The site on this target, a DNA-binding domain from a bacterial protein of the excisionase family, posed a problem of mixed chemistry. A helix presented glutamates beside a tyrosine, while the neighbouring strands and the loop between them presented arginines beside a tryptophan. A binder had to accommodate both kinds of charge and the aromatic rings among them.

The target sequence was: MDERWLTVDDICKYLNVSNETVYKWIEQRAMPGHRVGRRWMFKQDEVDEWVRSGGAADKSDKPDTEQ

The starting design was a nanobody: QVQLQESGGGLVQAGGSLRLSCTASGRTFSIYDMGWFRQAPGKDREFVAAIFWGSDDTDNAGSVKGRFTISRDNAKNTVYLQMNSLKPEDTAVYYCAASIRPDLFDDDKVHYWGQGTQVTVSS

Structure prediction before any mutation:
């Protein structure tokens, strides 16, 4: 498996979203980004886990405790 | 969501010094690149200085290099601009800026602005 660092552009291609969405996710949804020099960079396994946990969801999909 | 509040502006004689402060609200201060811009009457707003993630990665505009120093204190959510050897041409409204994007040199890329603080340098 490729363990390389991903750029914002790589994430845009991977998740099929705009760069504005990626920056919004870093700021507002705790998308797991890292500063490498002056750039935001990502590890694919961290991003995958964040997506699986519902971090990128547009509507609530947190564990439903109401009925 | 980020609110920026500048302070420390005022009137100073040429050759003097002044320190501007900018306090950001919220615990997310450390994820932003921070900077200062300024706008003199009748001129476009221009870049002055930036401090990137990490306290020692900075840039300055050529016109202020060697005279102005930007710094940050993440524990206080504060960025500073130390202005030395002030000149009348440094007279302007100084704006604090914050961005999640790694390009603070262009005012079109700034995500958050402070209200501005006036610095007036008399000859």
């Amino acid at each position: 498996m490729d363990e390389r660092w991903l750029t914002v552009d790589d994430i845009c291609k991977y998740l099929n979203v705009s760069n504005e969405t990626v920056y919004k996710w870093i700021e507002q949804r705790a998308m797991p980004g890292h500063r490498v020099g002056r750039r935001w960079m990502f590890k694919q396994d961290e991003v995958d886990e964040w997506v699986r946990s519902g971090g990128a969801a547009d509507k609530s999909d947190k564990p439903d405790t109401e009925q | 969501q980020v609110q920026l509040q500048e302070s420390g502006g005022g009137l100073v004689q040429a050759g003097g010094s002044l320190r501007l402060s900018c306090t950001a609200s919220g615990r997310t201060f450390s994820i932003y690149d921070m900077g200062w811009f300024r706008q003199a009457p009748g001129k476009d707003r221009e870049f002055v200085a930036a401090i990137f993630w990490g306290s020692d990665d900075t840039d300055n505009a050529g016109s202020v290099k060697g005279r102005f120093t930007i710094s940050r204190d993440n524990a206080k959510n504060t960025v500073y601009l130390q202005m030395n050897s002030l000149k009348p041409e440094d007279t302007a409204v100084y704006y604090c800026a914050a961005s999640i994007r790694p390009d603070l040199f262009d005012d079109d890329k700034v995500h958050y602005w402070g209200q501005g603080t006036q610095v007036t340098v008399s000859s």

Residues are numbered sequentially along each chain, not by an antibody scheme. All structures and changes in binding described here were predicted by computation, and none was observed in an experiment.

At the start, the binder's CDR1 reached the target's helical E27 and strand residue R35. CDR2 gathered around R38 in the target's loop, and CDR3 lay against Y23, E27, R38 and W40. Each round altered the template, meaning the best design so far, and was judged against it.

The first round combined F52R in CDR2 with Y112E in CDR3. Basically, the pair pushed predicted binding downward. In the template, F52 rested against the target's R38, and Y112 lay against and hydrogen-bonded to its E27. The variant could not be placed on the target with confidence, so its contacts were unknown. Each mutation put a like charge beside a charged target residue, which suggested repulsion, though neither could be blamed separately.

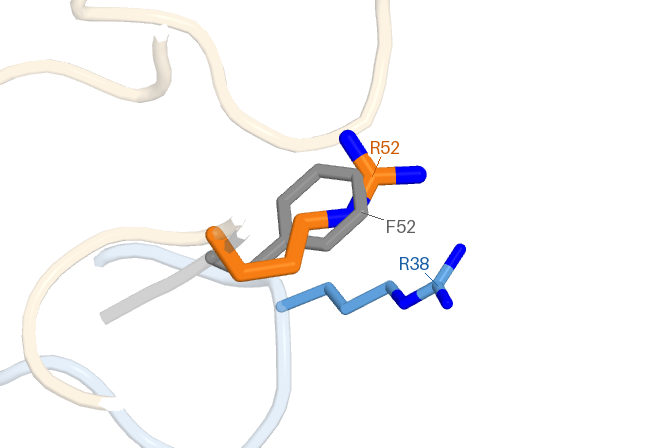
F52R is shown near the target's R38, with the old side chain in gray, the new one in orange and target residues in blue. The close-ups each come from a single predicted structure, whose polar contacts are dashed; only those that persist from model to model count as bonds in the text.

Round two paired F52Y with R101Y in CDR3, and in a word, the prediction was worse. The binder's F52 had leaned on the target's R38, and R101 on Y23. No dependable pose emerged for the variant. One mutation added only a hydroxyl, while the other traded a flexible cation for a rigid ring, but this round could not divide the cost between them.

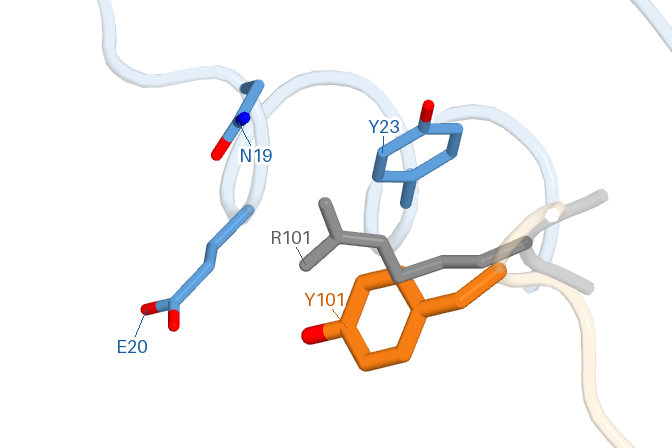
R101Y is shown with the target's N19, E20 and Y23.

Round three made I31F and Y32A in CDR1. In this variant, the binder's modelled hold on the target was much weaker. I31 had only grazed the target's E27, R35 and W40, whereas Y32 had both packed against E27 and hydrogen-bonded to it. The new pose was uncertain. Alanine could supply neither the ring nor the hydroxyl, a plausible cause, although the bulkier F31 might also have contributed.

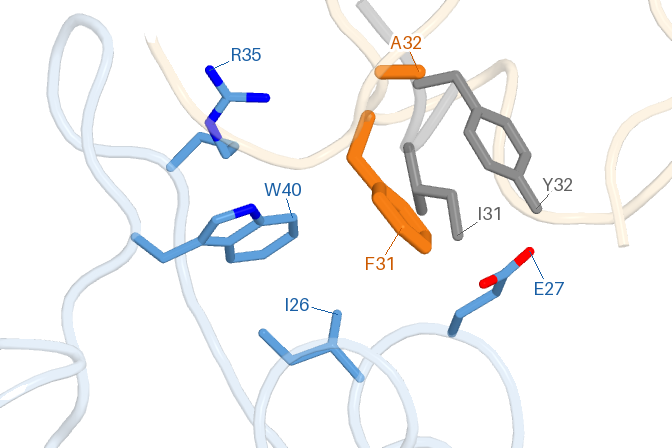
I31F and Y32A are shown with the target's I26, E27, R35 and W40.

If F52I and D57T were made together in CDR2, as in round four, the binder was expected to bind worse. Both original side chains touched the target's R38, and D57 also formed a salt bridge with it. The model settled on no reliable arrangement. Losing a flat ring and a negative charge probably left the arginine less well accommodated, but the two effects were not separated.

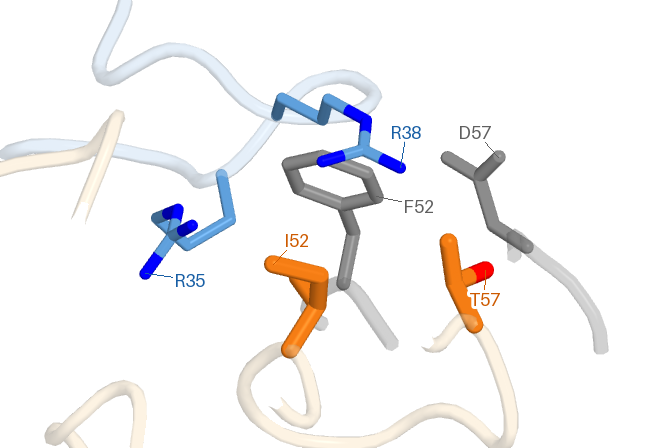
F52I and D57T are shown with the target's R35 and R38.

With I100Y in place in CDR3 for round five, predicted binding was weaker than for the template. I100 had nestled among the target's Y23, I26 and W40, with a backbone hydrogen bond to W40. The variant's position was too uncertain to read contacts from. A tyrosine may have been too large for this hydrophobic patch, and any displacement could have strained the backbone bond too.

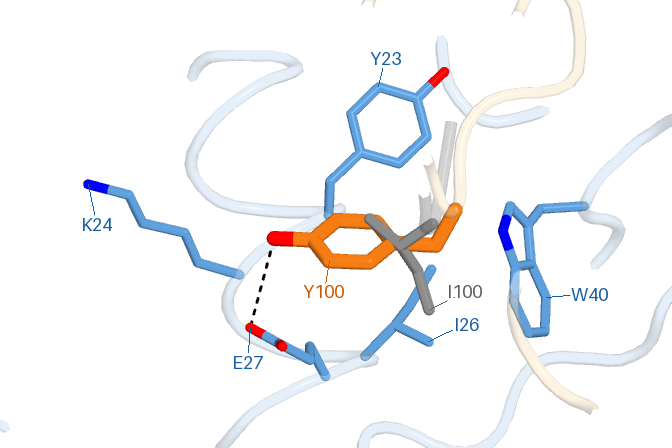
I100Y is shown with the target's Y23, K24, I26, E27 and W40.

Round six tested D57S alone, and it seemed to leave computed affinity lower. The aspartate had lain against the target's R38 and paired with its charge. No trustworthy pose was found with serine, which can form hydrogen bonds but not a salt bridge. This single mutation suggested that a small polar group was not enough at position 57.

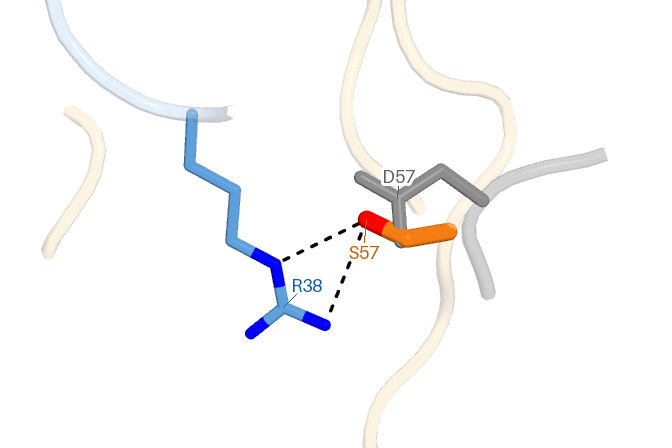
D57S is shown with the target's R38.

Round seven introduced F105Y in CDR3, which basically moved predicted binding nowhere. The phenylalanine had only brushed the target's R38, and the tyrosine gained a hydrogen bond to it. A bond at the edge of an interface may do little more than replace one made to water, which could explain the lack of benefit. The template kept F105.

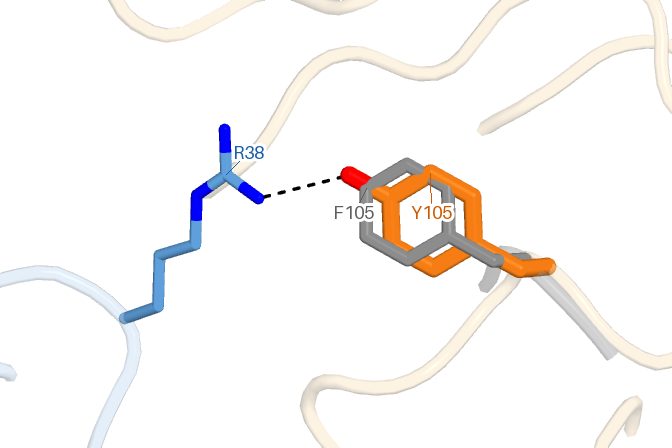
F105Y is shown with the target's R38.

Round eight took R101Y on its own, and the one-word summary of the prediction was worse. The arginine had lain along the target's Y23, while the tyrosine variant had no well-defined pose. Arginine can set its long chain and positive charge against an aromatic face, and a neutral ring was apparently a poor substitute. This mutation could have accounted for round two, leaving the effect of F52Y unresolved.

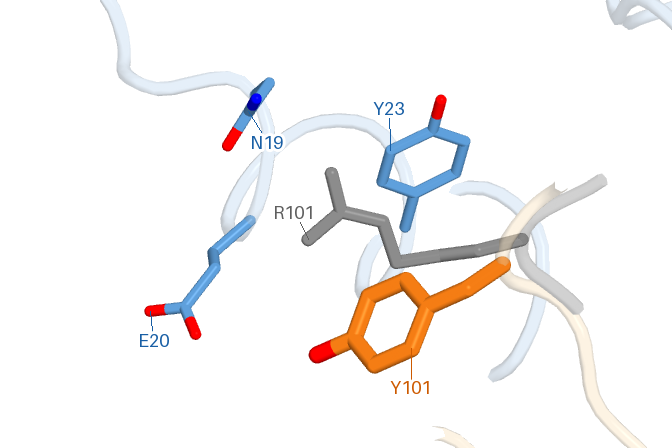
R101Y is shown beside N19, E20 and Y23 of the target.

In the F105R variant of round nine, the binder's predicted hold was essentially unchanged. The faint contact between F105 and the target's R38 gave way to an arginine that touched nothing on the target consistently. Since both tyrosine and arginine were tolerated, position 105 appeared to contribute little. The mutation was not retained.

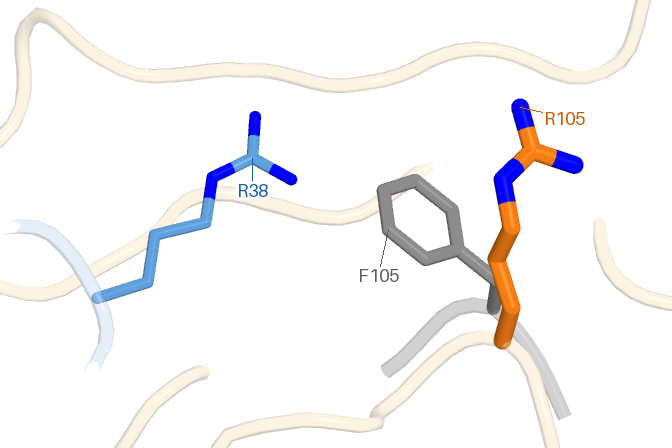
F105R is shown with the target's R38.

When Y32K was made in round ten, the binder was predicted to bind far worse. Y32 had offered the target's E27 both a hydrogen bond and a ring to rest against. Lysine might in principle have paired with the glutamate, but the model could not confidently dock the variant. Together with round three, this suggested that the tyrosine's shape and hydroxyl mattered more than an opposite charge.

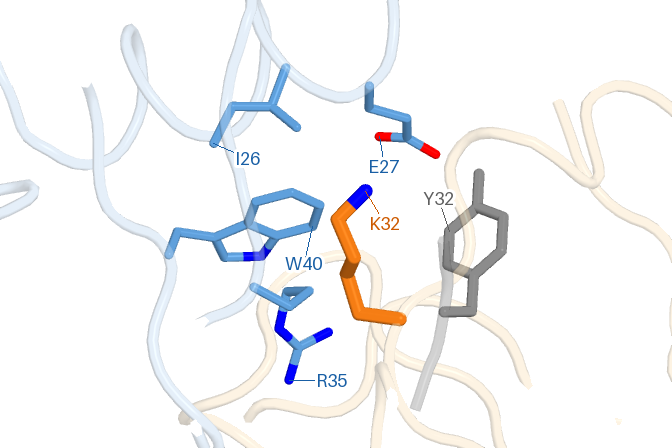
Y32K is shown with the target's I26, E27, R35 and W40, with the variant laid onto the earlier design's pose.

With R101K in place for round eleven, modelled binding was about the same as for the template. The lysine preserved the arginine's packing against the target's Y23 and added a salt bridge to E20, without any net benefit. Set beside R101Y, this implied that the position suited a long, positively charged side chain of either kind. The template kept R101.

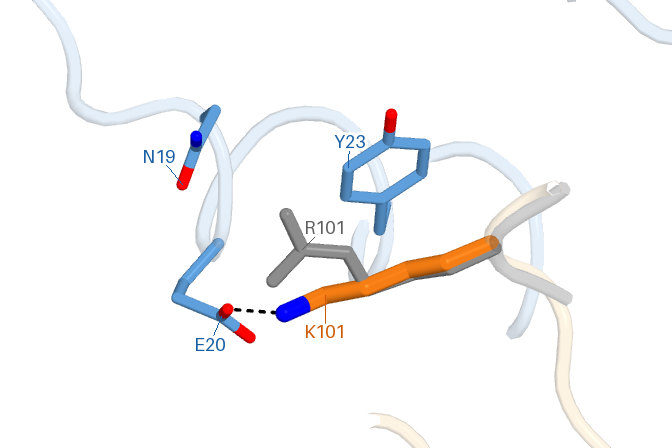
R101K is shown with the target's N19, E20 and Y23.

Round twelve combined F52L and F105L, which appeared to leave predicted affinity lower. F52 had pressed against the target's R38 and F105 had only skimmed it, and the variant's contacts could not be established. The tolerance already seen at 105 made F52L the likelier cause, perhaps because leucine lacks an aromatic face for the arginine. That remained an inference, since F52L was not tested alone.

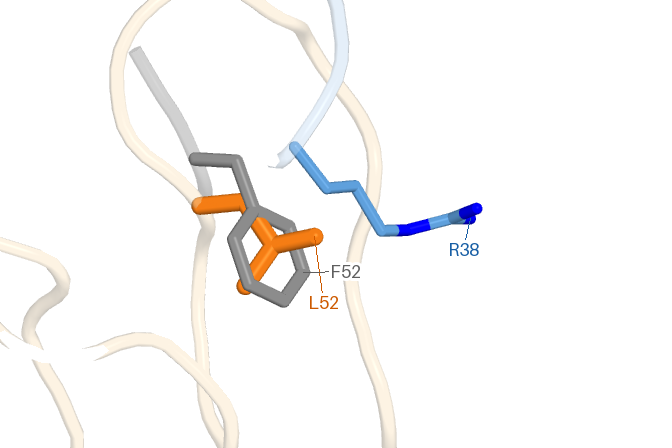
F52L is shown with the target's R38.

Round thirteen made D59W in CDR2. Basically, it drove computed binding down. D59 had formed a salt bridge with the target's R38, and the tryptophan variant yielded no convincing pose. Tryptophan can stack against arginine, but here a large neutral ring apparently could not make up for the missing carboxylate.

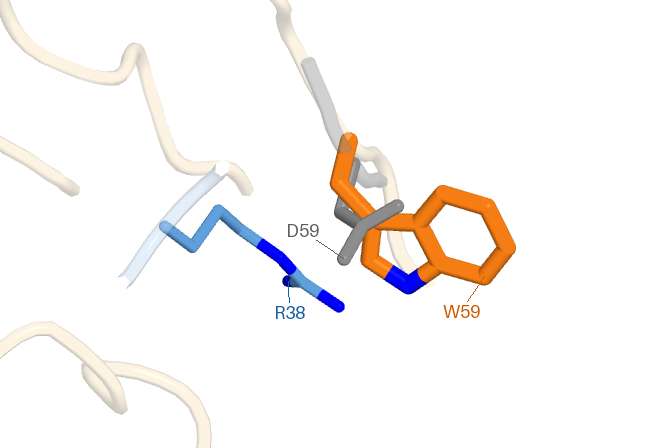
D59W is shown with the target's R38.

Round fourteen tried D57G, and the predicted result, in a word, was worse. Glycine removed the side chain that had touched and salt-bridged the target's R38, and the pose became unreliable. It may also have loosened CDR2, but serine had fared poorly here as well, so the lost carboxylate was the simpler shared explanation.

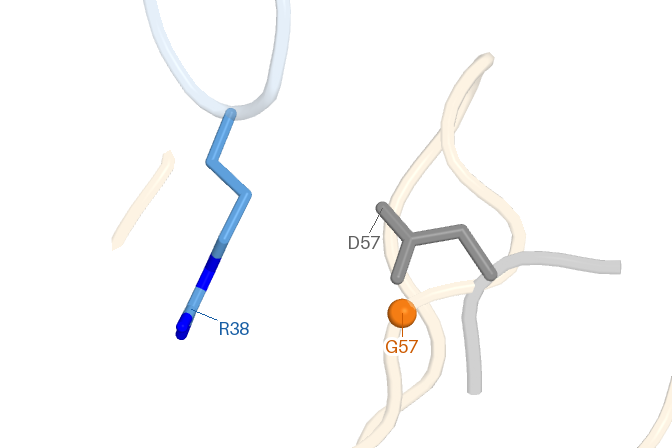
D57G is shown with the target's R38.

In round fifteen's W53Q variant, the binder's computed hold on the target stayed about level. The CDR2 tryptophan had packed against the target's R35, and glutamine maintained that contact while adding a hydrogen bond to the same residue. The polar interaction may have offset the smaller surface. With no gain, W53 remained in the template.

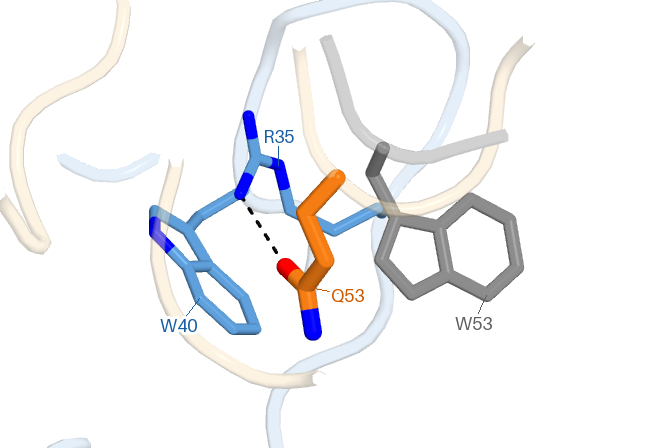
W53Q is shown with the target's R35 and W40.

If D57S and I100F were both made, as in round sixteen, the binder was expected to bind far worse. D57 had supplied a salt bridge to the target's R38, and I100 had fitted against Y23, I26 and W40. The variant could not be positioned with any certainty. The drop exceeded that for D57S alone, suggesting that phenylalanine added a penalty and, like tyrosine, was too bulky at position 100.

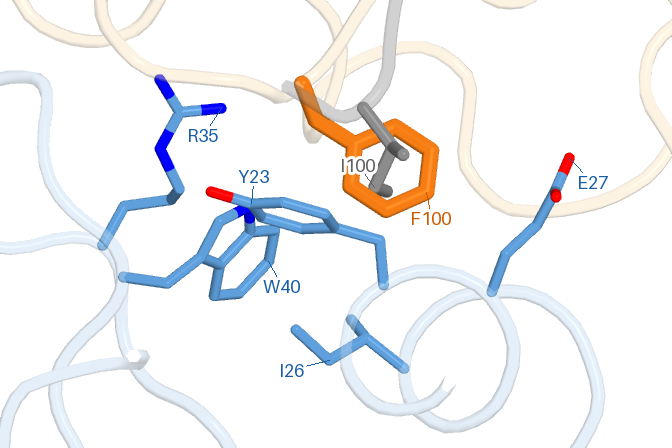
I100F is shown with the target's Y23, I26, E27, R35 and W40.

With D33Q in place in CDR1 for round seventeen, predicted binding was stronger than for the template. The aspartate's salt bridge to the target's R35 was replaced by a hydrogen bond from glutamine to the backbone of R38. Elsewhere, the binder's S30 gained a backbone hydrogen bond to R35, and W53 spread onto G37 and R38. The longer, neutral side chain seemed to let the binder settle more closely against the target's loop, which may have outweighed the lost charge pair. This variant became the template.

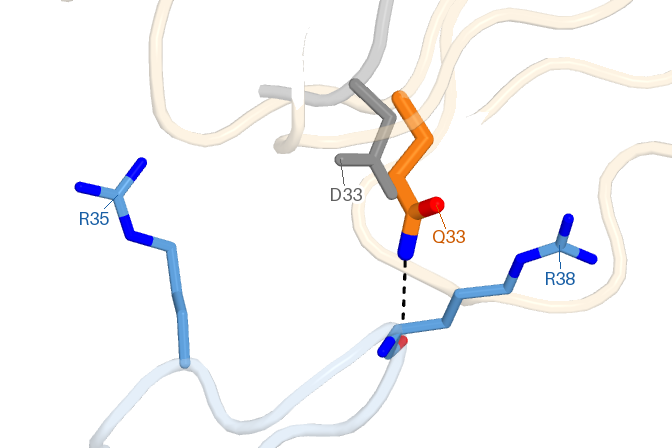
D33Q is shown with the target's R35 and R38.

Round eighteen added R27N in CDR1 and I100L in CDR3 to the Q33 template, and the pair seemed to leave predicted affinity higher. The binder's R27 had lightly touched the target's E27 and Q28, while N27 just reached E27. Leucine retained the packing that I100 had in this template against Y23, E27 and W40, along with the backbone bond to W40, but no longer met I26. The binder's Q1 gained a backbone hydrogen bond to E27, and H111 came to rest on Y23. A small shift along the helix might explain the gain, but neither mutation could be credited alone. Both were carried forward.

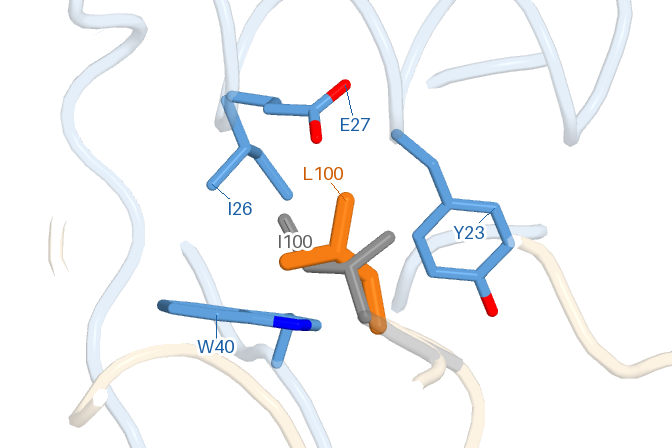
I100L is shown with the target's Y23, I26, E27 and W40.

Round nineteen applied D59L to that template, and basically it pushed predicted binding sharply downward. The salt bridge from D59 to the target's R38 disappeared, and leucine made no lasting contact with the target in its place. With both tryptophan and leucine unfavorable, the negative charge appeared to be what mattered at this position. The template kept D59.

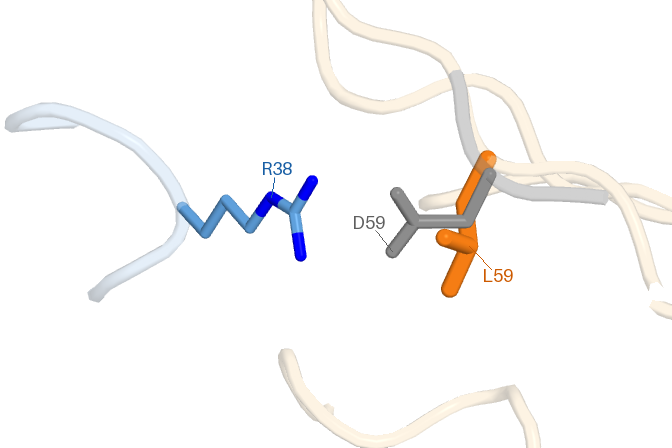
D59L is shown with the target's R38.

The best design overall was the one from round eighteen, carrying R27N, D33Q and I100L. It was predicted to bind far better than the starting nanobody, and its modelled interface was moderately confident.

Its sequence was: QVQLQESGGGLVQAGGSLRLSCTASGNTFSIYQMGWFRQAPGKDREFVAAIFWGSDDTDNAGSVKGRFTISRDNAKNTVYLQMNSLKPEDTAVYYCAASLRPDLFDDDKVHYWGQGTQVTVSS

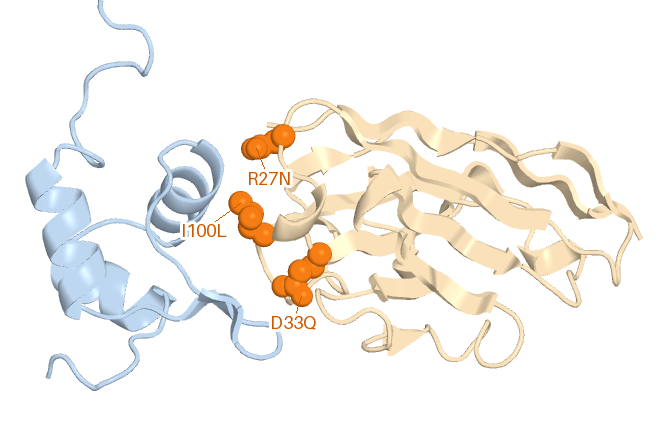
The whole final complex is shown with the target in pale blue, the binder in pale orange and the side chains that differ from the start as orange spheres.

Around the target's R38, the predictions favored acidic side chains at binder positions 57 and 59, with F52 and P102 packed against the arginine. Every neutral replacement of either aspartate lowered predicted binding. The case for phenylalanine at 52 was less firm, because it was only ever changed alongside another residue. At 33, neutral glutamine reaching the target's backbone was preferred to aspartate paired with R35. W53 covered the target from R35 to W40 in the final model, although glutamine had been tolerated there in the starting design.

On the helical side, the predictions favored tyrosine at 32 against the target's E27, which Y112 also engaged, and a long cation at 101 beside Y23 and E20. The binder's H111 met those same two residues in the final model. Position 100 suited a medium-sized aliphatic side chain against Y23 and W40, with its backbone bonded to W40, and leucine was favored in combination with N27. The changes to avoid were aromatic rings at 100 or 101, replacement of Y32, and loss of either acid facing R38. Extra polar contacts from positions 53, 101 and 105 brought no predicted gain on their own.